# Fitting a nanobody to a phosphopantetheine-binding protein

A phenylalanine sits on a short helix of our target, a phosphopantetheine-binding protein from Burkholderia pseudomallei, and a nanobody is modelled against the surface around it. Every structure and every verdict on binding here comes from computation, with no experiment behind it.

Our target: WRGGARARTLRRIEGGAQPRGQAARTALQRELADLWERLLQVGQIGVTDDFFVLGGQSLKAIEMVAEVGRRYGVKIQLRQFYENPTIRYLETLLTERA

Our starting nanobody: DVQLVESGGGLVQAGGSLRLSCAASGFTFSSYYMYWGRQAPGKGREWVSGINPRGNSTAYASSVKGRFTISRDNAKNTLYLQMNNLKPEDTALYYCVKGPPKDFGDGDIYDNDFYWGQGTQVTVSS

Both chains are numbered sequentially, with no antibody numbering scheme. At the outset, the nanobody's Tyr33, Tyr35 and Pro100 gather around that phenylalanine, the target's Phe52, while its Phe104 rests on target Leu78 and Tyr82. Each mutant is made from the best design so far, the incumbent, and compared with it.

## 1. Asn52Leu + Ser57Asn

We modify the binder through Asn52Leu + Ser57Asn, and its predicted affinity falls. Both original CDR2 residues only graze target Asp50 and Val53. The mutant has no reliable pose, so we cannot tell which substitution matters.

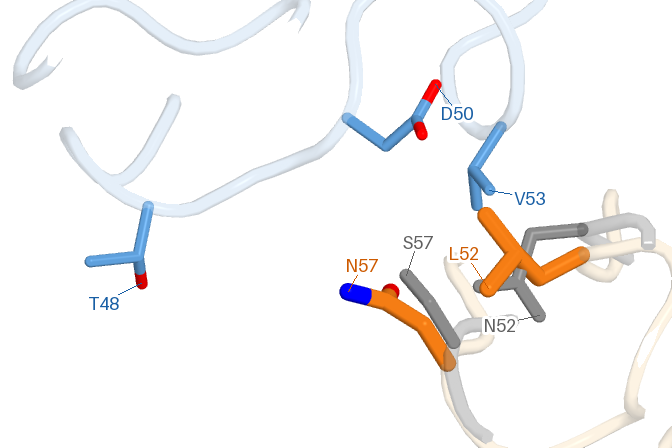
Asn52Leu + Ser57Asn near target Asp50 and Val53, with old side chains gray, new ones orange and target residues blue. Dashes in these pictures mark polar contacts in a single prediction; some don't hold up in repeat predictions, and the text doesn't count them.

## 2. Lys102Ser

According to the prediction, Lys102Ser makes the binder worse at holding the target. This CDR3 lysine merely brushes target Tyr82, yet with serine the model cannot settle on a pose. So light a contact does not explain the loss.

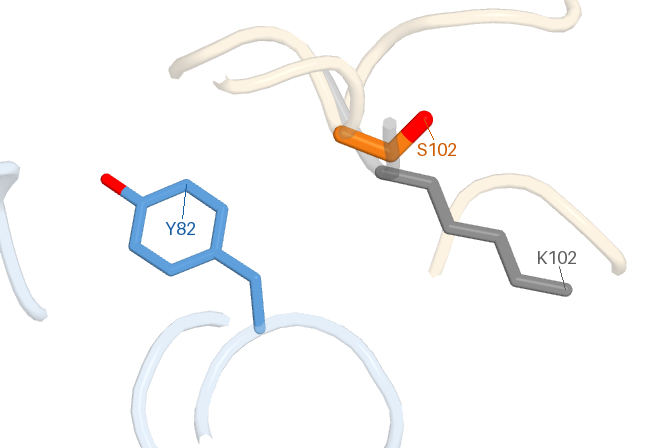
Lys102Ser beside target Tyr82.

## 3. Ala59Pro + Tyr115Glu

Ala59Pro + Tyr115Glu may render the binder far less potent than the incumbent, by the model's estimate. Ala59, in CDR2, skims target Val53 and Leu54; Tyr115, in CDR3, has no lasting partner. No convincing pose emerges. Proline may distort the backbone, though it is not tested alone.

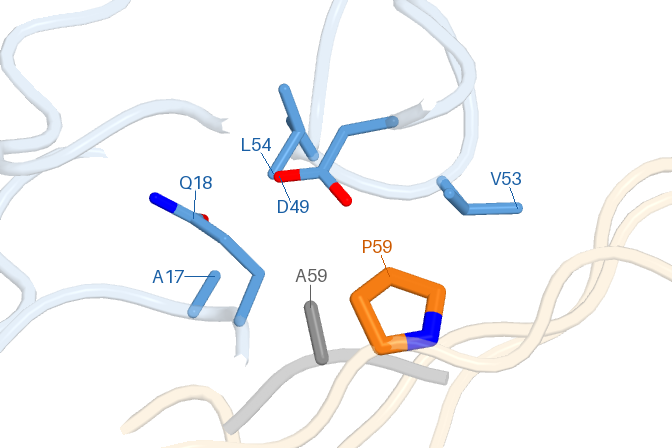
Ala59Pro near target Val53 and Leu54.

## 4. Pro100Val + Tyr115Asp

Pro100Val + Tyr115Asp leaves the nanobody an about equally good binder in the prediction. Valine keeps proline's contact with target Phe52 and adds Gln57, while position 115 stays unengaged. The pose shifts, and binder Asn112 stops packing on target Ser58. Gain and loss may cancel, and we keep the starting design.

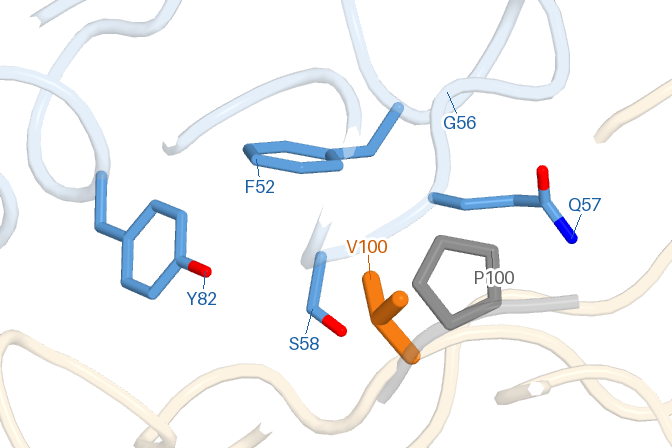
Pro100Val near target Phe52 and Gln57.

## 5. Thr58Trp + Phe104Tyr

In terms of predicted binding, Thr58Trp + Phe104Tyr is an improvement over the incumbent. In CDR2, Thr58 hardly reaches target Val53, whereas tryptophan lies against target Gly16 and makes a backbone-to-backbone hydrogen bond with it. Tyr104 keeps the ring contacts with target Leu78 and Tyr82.

The pose shifts and engages the framework: binder Ser62 pairs backbones with target Arg12, and binder Lys65 forms a salt bridge with target Glu14. We cannot divide the credit between the mutations, and both go forward.

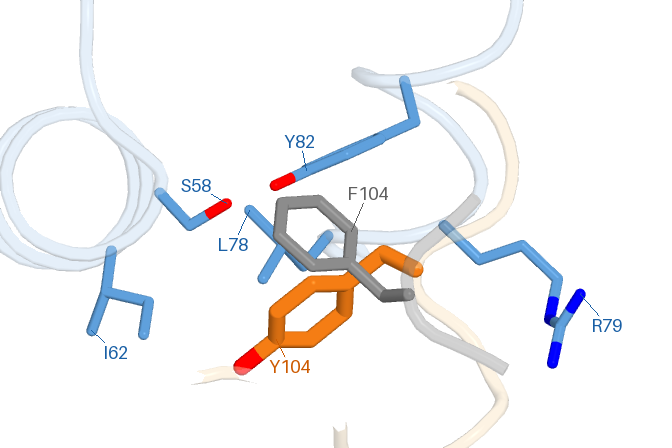
Phe104Tyr near target Leu78, Arg79 and Tyr82.

## 6. Asn112Val + Phe114Ile

With Asn112Val + Phe114Ile in CDR3, computed affinity falls sharply. Asn112 hydrogen-bonds to target Ser58, and Phe114 leans on target Trp1 and Gln57. The replacements remove a polar group and a flat ring together, and the model finds no trustworthy pose.

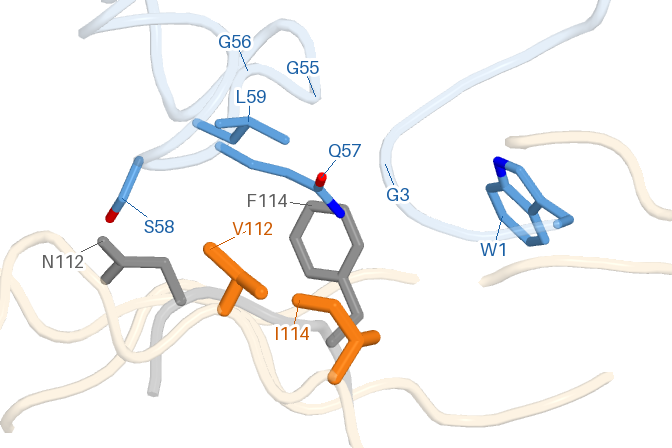
Asn112Val + Phe114Ile near target Trp1, Gln57 and Ser58.

## 7. Asn112Val + Phe114Tyr

The prediction has Asn112Val + Phe114Tyr making the binder worse at holding the target. In a shifted pose, valine loses the hydrogen bond to target Ser58 and scarcely reaches it. Tyr114 gives up target Trp1 but keeps Gln57 and hydrogen-bonds to the Gly56 backbone. Only position 114 differs from the previous mutant, so the milder loss suggests that a ring suits it better than a branched chain.

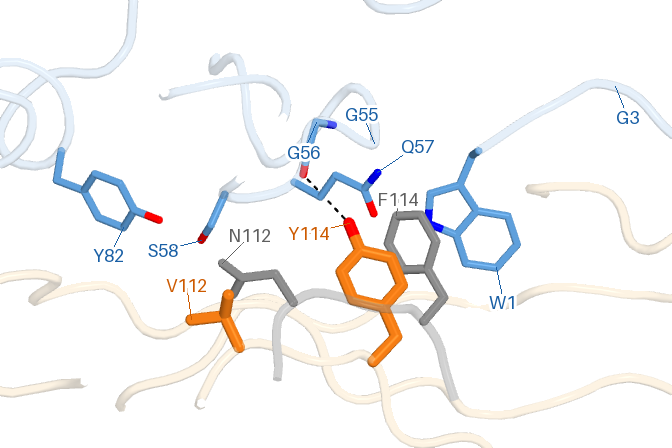
Asn112Val + Phe114Tyr near target Gly56, Gln57 and Ser58.

## 8. Ala59Tyr

Ala59Tyr may render the binder less potent, the model says. Alanine lightly touches target residues 13 to 15, Val53 and Leu54, and tyrosine packs firmly on the last two. But the pose moves, and binder Ser62 and Lys65 lose their holds on target Arg12 and Glu14. The ring seems too bulky for this spot: local packing comes at a price elsewhere.

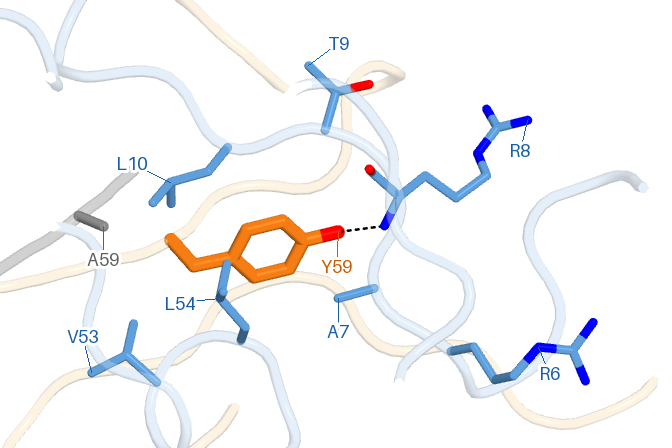
Ala59Tyr near target Val53 and Leu54.

## 9. Gly105Asp

Gly105Asp leaves the nanobody a stronger predicted binder. The CDR3 glycine has no steady partner, while aspartate forms a salt bridge with target Arg79, a likely source of the gain. Binder Tyr35 and Val97 also meet target Trp1, and binder Asp113 hydrogen-bonds to the target's Ser58 backbone. This mutant becomes the incumbent.

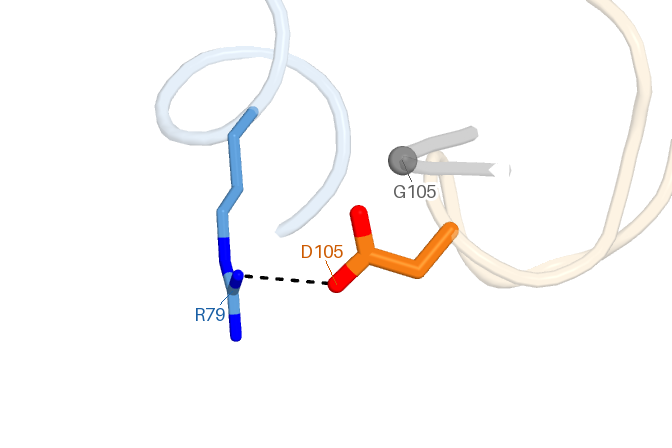
Gly105Asp beside target Arg79.

## 10. Ile109Val

For modelled binding, Ile109Val is neither a clear gain nor a clear loss. Both side chains, in CDR3, pack against target Ile62, so the extra carbon appears dispensable. The incumbent stays.

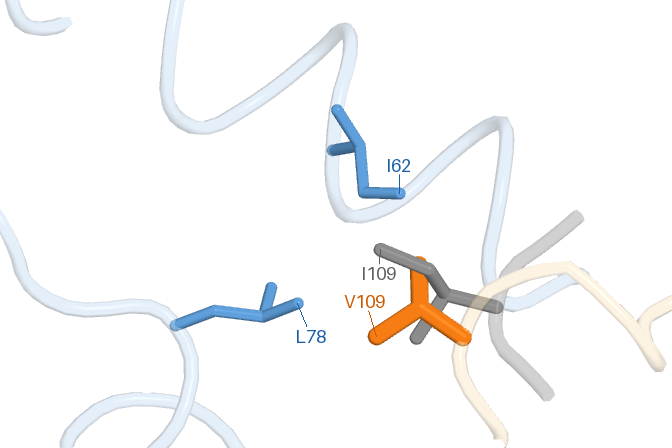
Ile109Val near target Ile62 and Leu78.

## 11. Ile51Pro + Val97Thr

We alter the binder through Ile51Pro + Val97Thr, and its expected affinity plunges. Ile51, in CDR2, just grazes target Val53, and Val97, at the base of CDR3, packs on target Trp1. The mutant has no dependable pose. Proline could disrupt a strand, or threonine's hydroxyl could suit a greasy contact poorly.

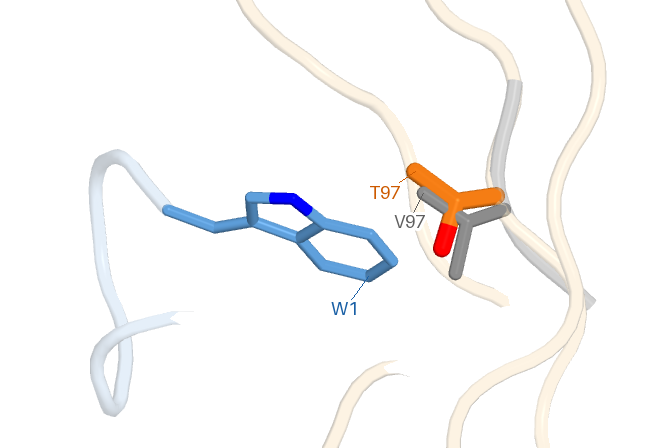
Val97Thr beside target Trp1, with the mutant laid onto the earlier design's pose.

## 12. Pro101Ser + Gly107Ile

According to the prediction, Pro101Ser + Gly107Ile makes the binder better at holding the target. Position 101 stays at the fringe of target Tyr82. Where Gly107 has no lasting contact, isoleucine packs on target Leu78 and Tyr82. Binder Tyr35 gains target Val53, while binder Ile109 lets go of target Ile62.

Covering more hydrophobic surface is a plausible explanation, but serine may also help by relaxing CDR3. We carry both forward.

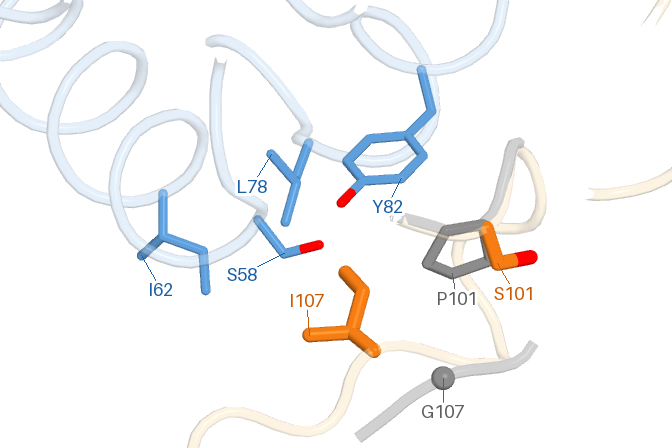
Pro101Ser + Gly107Ile near target Leu78 and Tyr82, with the old binder laid onto the new pose.

## 13. Tyr104Asp

By this computation, Tyr104Asp may render the binder much less potent. The tyrosine spans target Leu78, Arg79 and Tyr82; aspartate holds none of them, and binder Tyr35 loses target Gly55. An acid helps next door at 105, but this position apparently needs a broad packing surface.

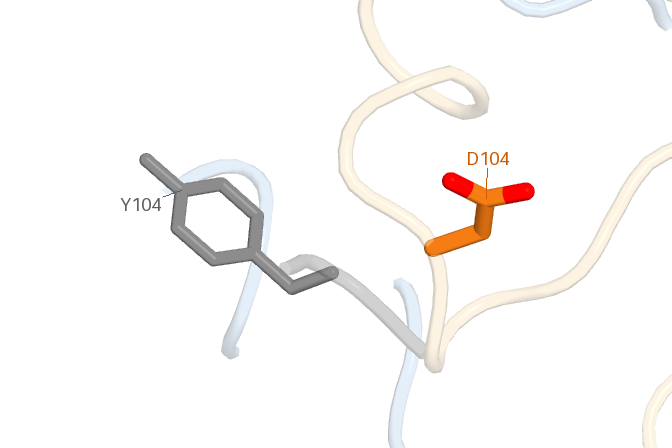
Tyr104Asp, with the old binder laid onto the new pose and no target residue close enough to draw.

## 14. Tyr33Arg + Tyr104His

Tyr33Arg + Tyr104His leaves the nanobody a far weaker binder in the model. Tyr33, in CDR1, hydrogen-bonds to target Asp50 and packs on it, Phe52 and Val53, while Tyr104 covers the target's Leu78 patch. With both replaced, no credible pose remains, and we cannot apportion the loss.

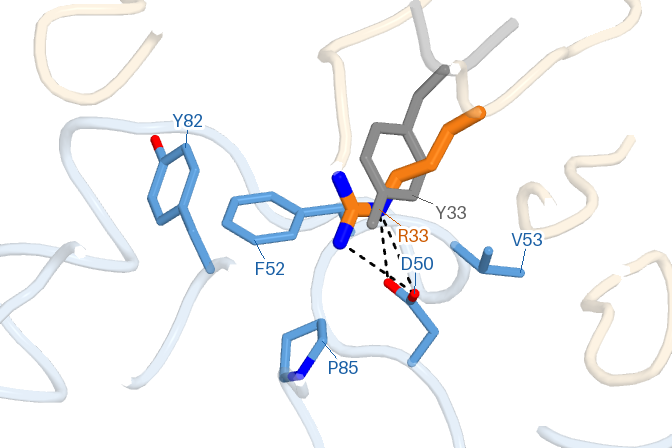
Tyr33Arg near target Asp50, Phe52 and Val53.

## 15. Tyr33Arg + Asp113Ser

In predicted binding, Tyr33Arg + Asp113Ser is a long step backward. Arginine trades the hydrogen bond to target Asp50 for a salt bridge and still packs on Phe52 and Val53. But serine loses everything Asp113 has in CDR3: packing on target Gln57 and Ser58, and hydrogen bonds to Ser58's side chain and backbone.

The pose shifts. Binder Trp58 and Tyr60 gain backbone bonds to target Gly16 and Glu14, while binder Tyr35 and Phe114 lose target Gly55 and Gln57. A new salt bridge, then, is no guarantee of a better design.

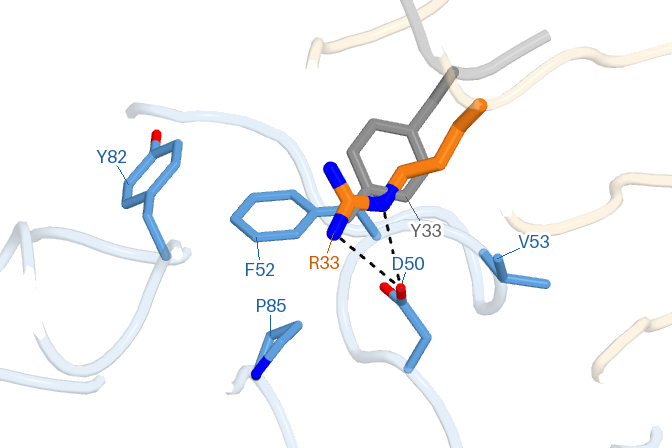
Tyr33Arg among target Asp50, Phe52, Val53 and Tyr82.

## 16. Pro100Leu + Phe114Ser

Through Pro100Leu + Phe114Ser, the binder's computed affinity drops steeply. Leucine extends proline's packing on target Phe52 to Gln57 and Tyr82. Serine, however, hardly touches target Gln57, where the ring rests in the incumbent, and binder Asp113 loses both hydrogen bonds to target Ser58. The ring may brace its neighbor, although leucine could also be displacing the loop.

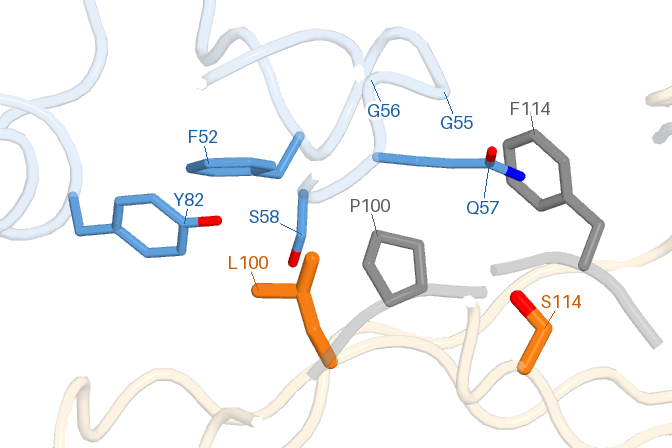
Pro100Leu + Phe114Ser near target Phe52, Gln57 and Ser58.

## 17. Tyr104Asp + Asp113Gly

The model finds that Tyr104Asp + Asp113Gly makes the binder much worse at holding the target. Position 104 again loses target Leu78, Arg79 and Tyr82, and glycine abandons target Gln57 and Ser58. Binder Lys102 picks up target Tyr82, but Asp105 loses its salt bridge to target Arg79. Tyr104Asp is very costly alone, so the glycine's share is unclear.

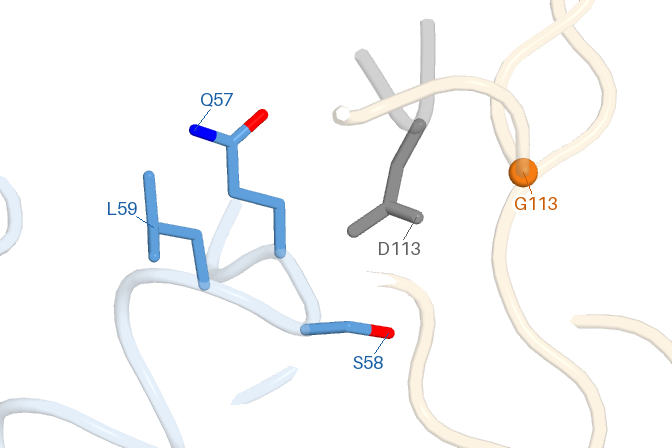
Asp113Gly near target Gln57, Ser58 and Leu59.

## What this target wants

The best design is mutant 12, carrying Thr58Trp + Pro101Ser + Phe104Tyr + Gly105Asp + Gly107Ile. It has a confidently modelled interface and is predicted to bind far better than the start.

Its sequence: DVQLVESGGGLVQAGGSLRLSCAASGFTFSSYYMYWGRQAPGKGREWVSGINPRGNSWAYASSVKGRFTISRDNAKNTLYLQMNNLKPEDTALYYCVKGPSKDYDDIDIYDNDFYWGQGTQVTVSS

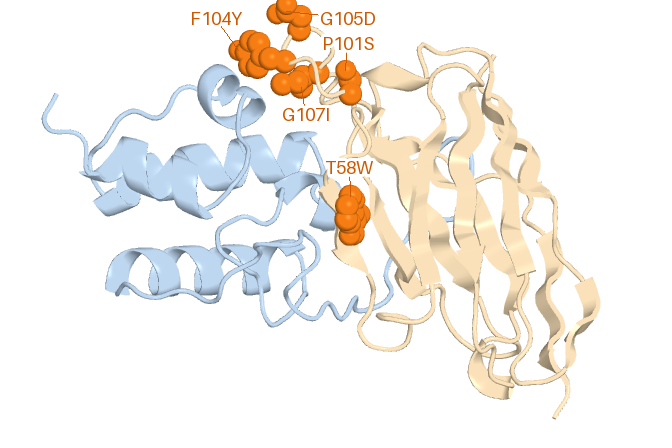
The final complex, with the target pale blue, the binder pale orange and side chains that differ from the start as orange spheres.

Around target Phe52 and Val53, the predictions favor keeping binder Tyr33 and Tyr35, which combine packing with hydrogen bonds, and a compact nonpolar residue at 100. Over target Leu78 and Tyr82, they favor an aromatic ring at 104 and hydrophobic bulk at 107, with an acid at 105 facing target Arg79.

At target Gln57 and Ser58, the preferred designs keep Asp113 as a hydrogen-bond partner, with Asn112 and the ring of Phe114 on either side. Along the target's early loop, binder Trp47 packs on Arg11 and Ile13, Trp58 rests on Ala17, and Ser62 pairs backbones with Arg12.

The predictions disfavor an acid at 104, a bulky ring at 59 and serine at 102. With less certainty, since these come only in pairs, they disfavor prolines at 51 or 59, arginine at 33, shortening Asp113 and removing the ring at 114. Above all, they favor new contacts that leave these anchors in place.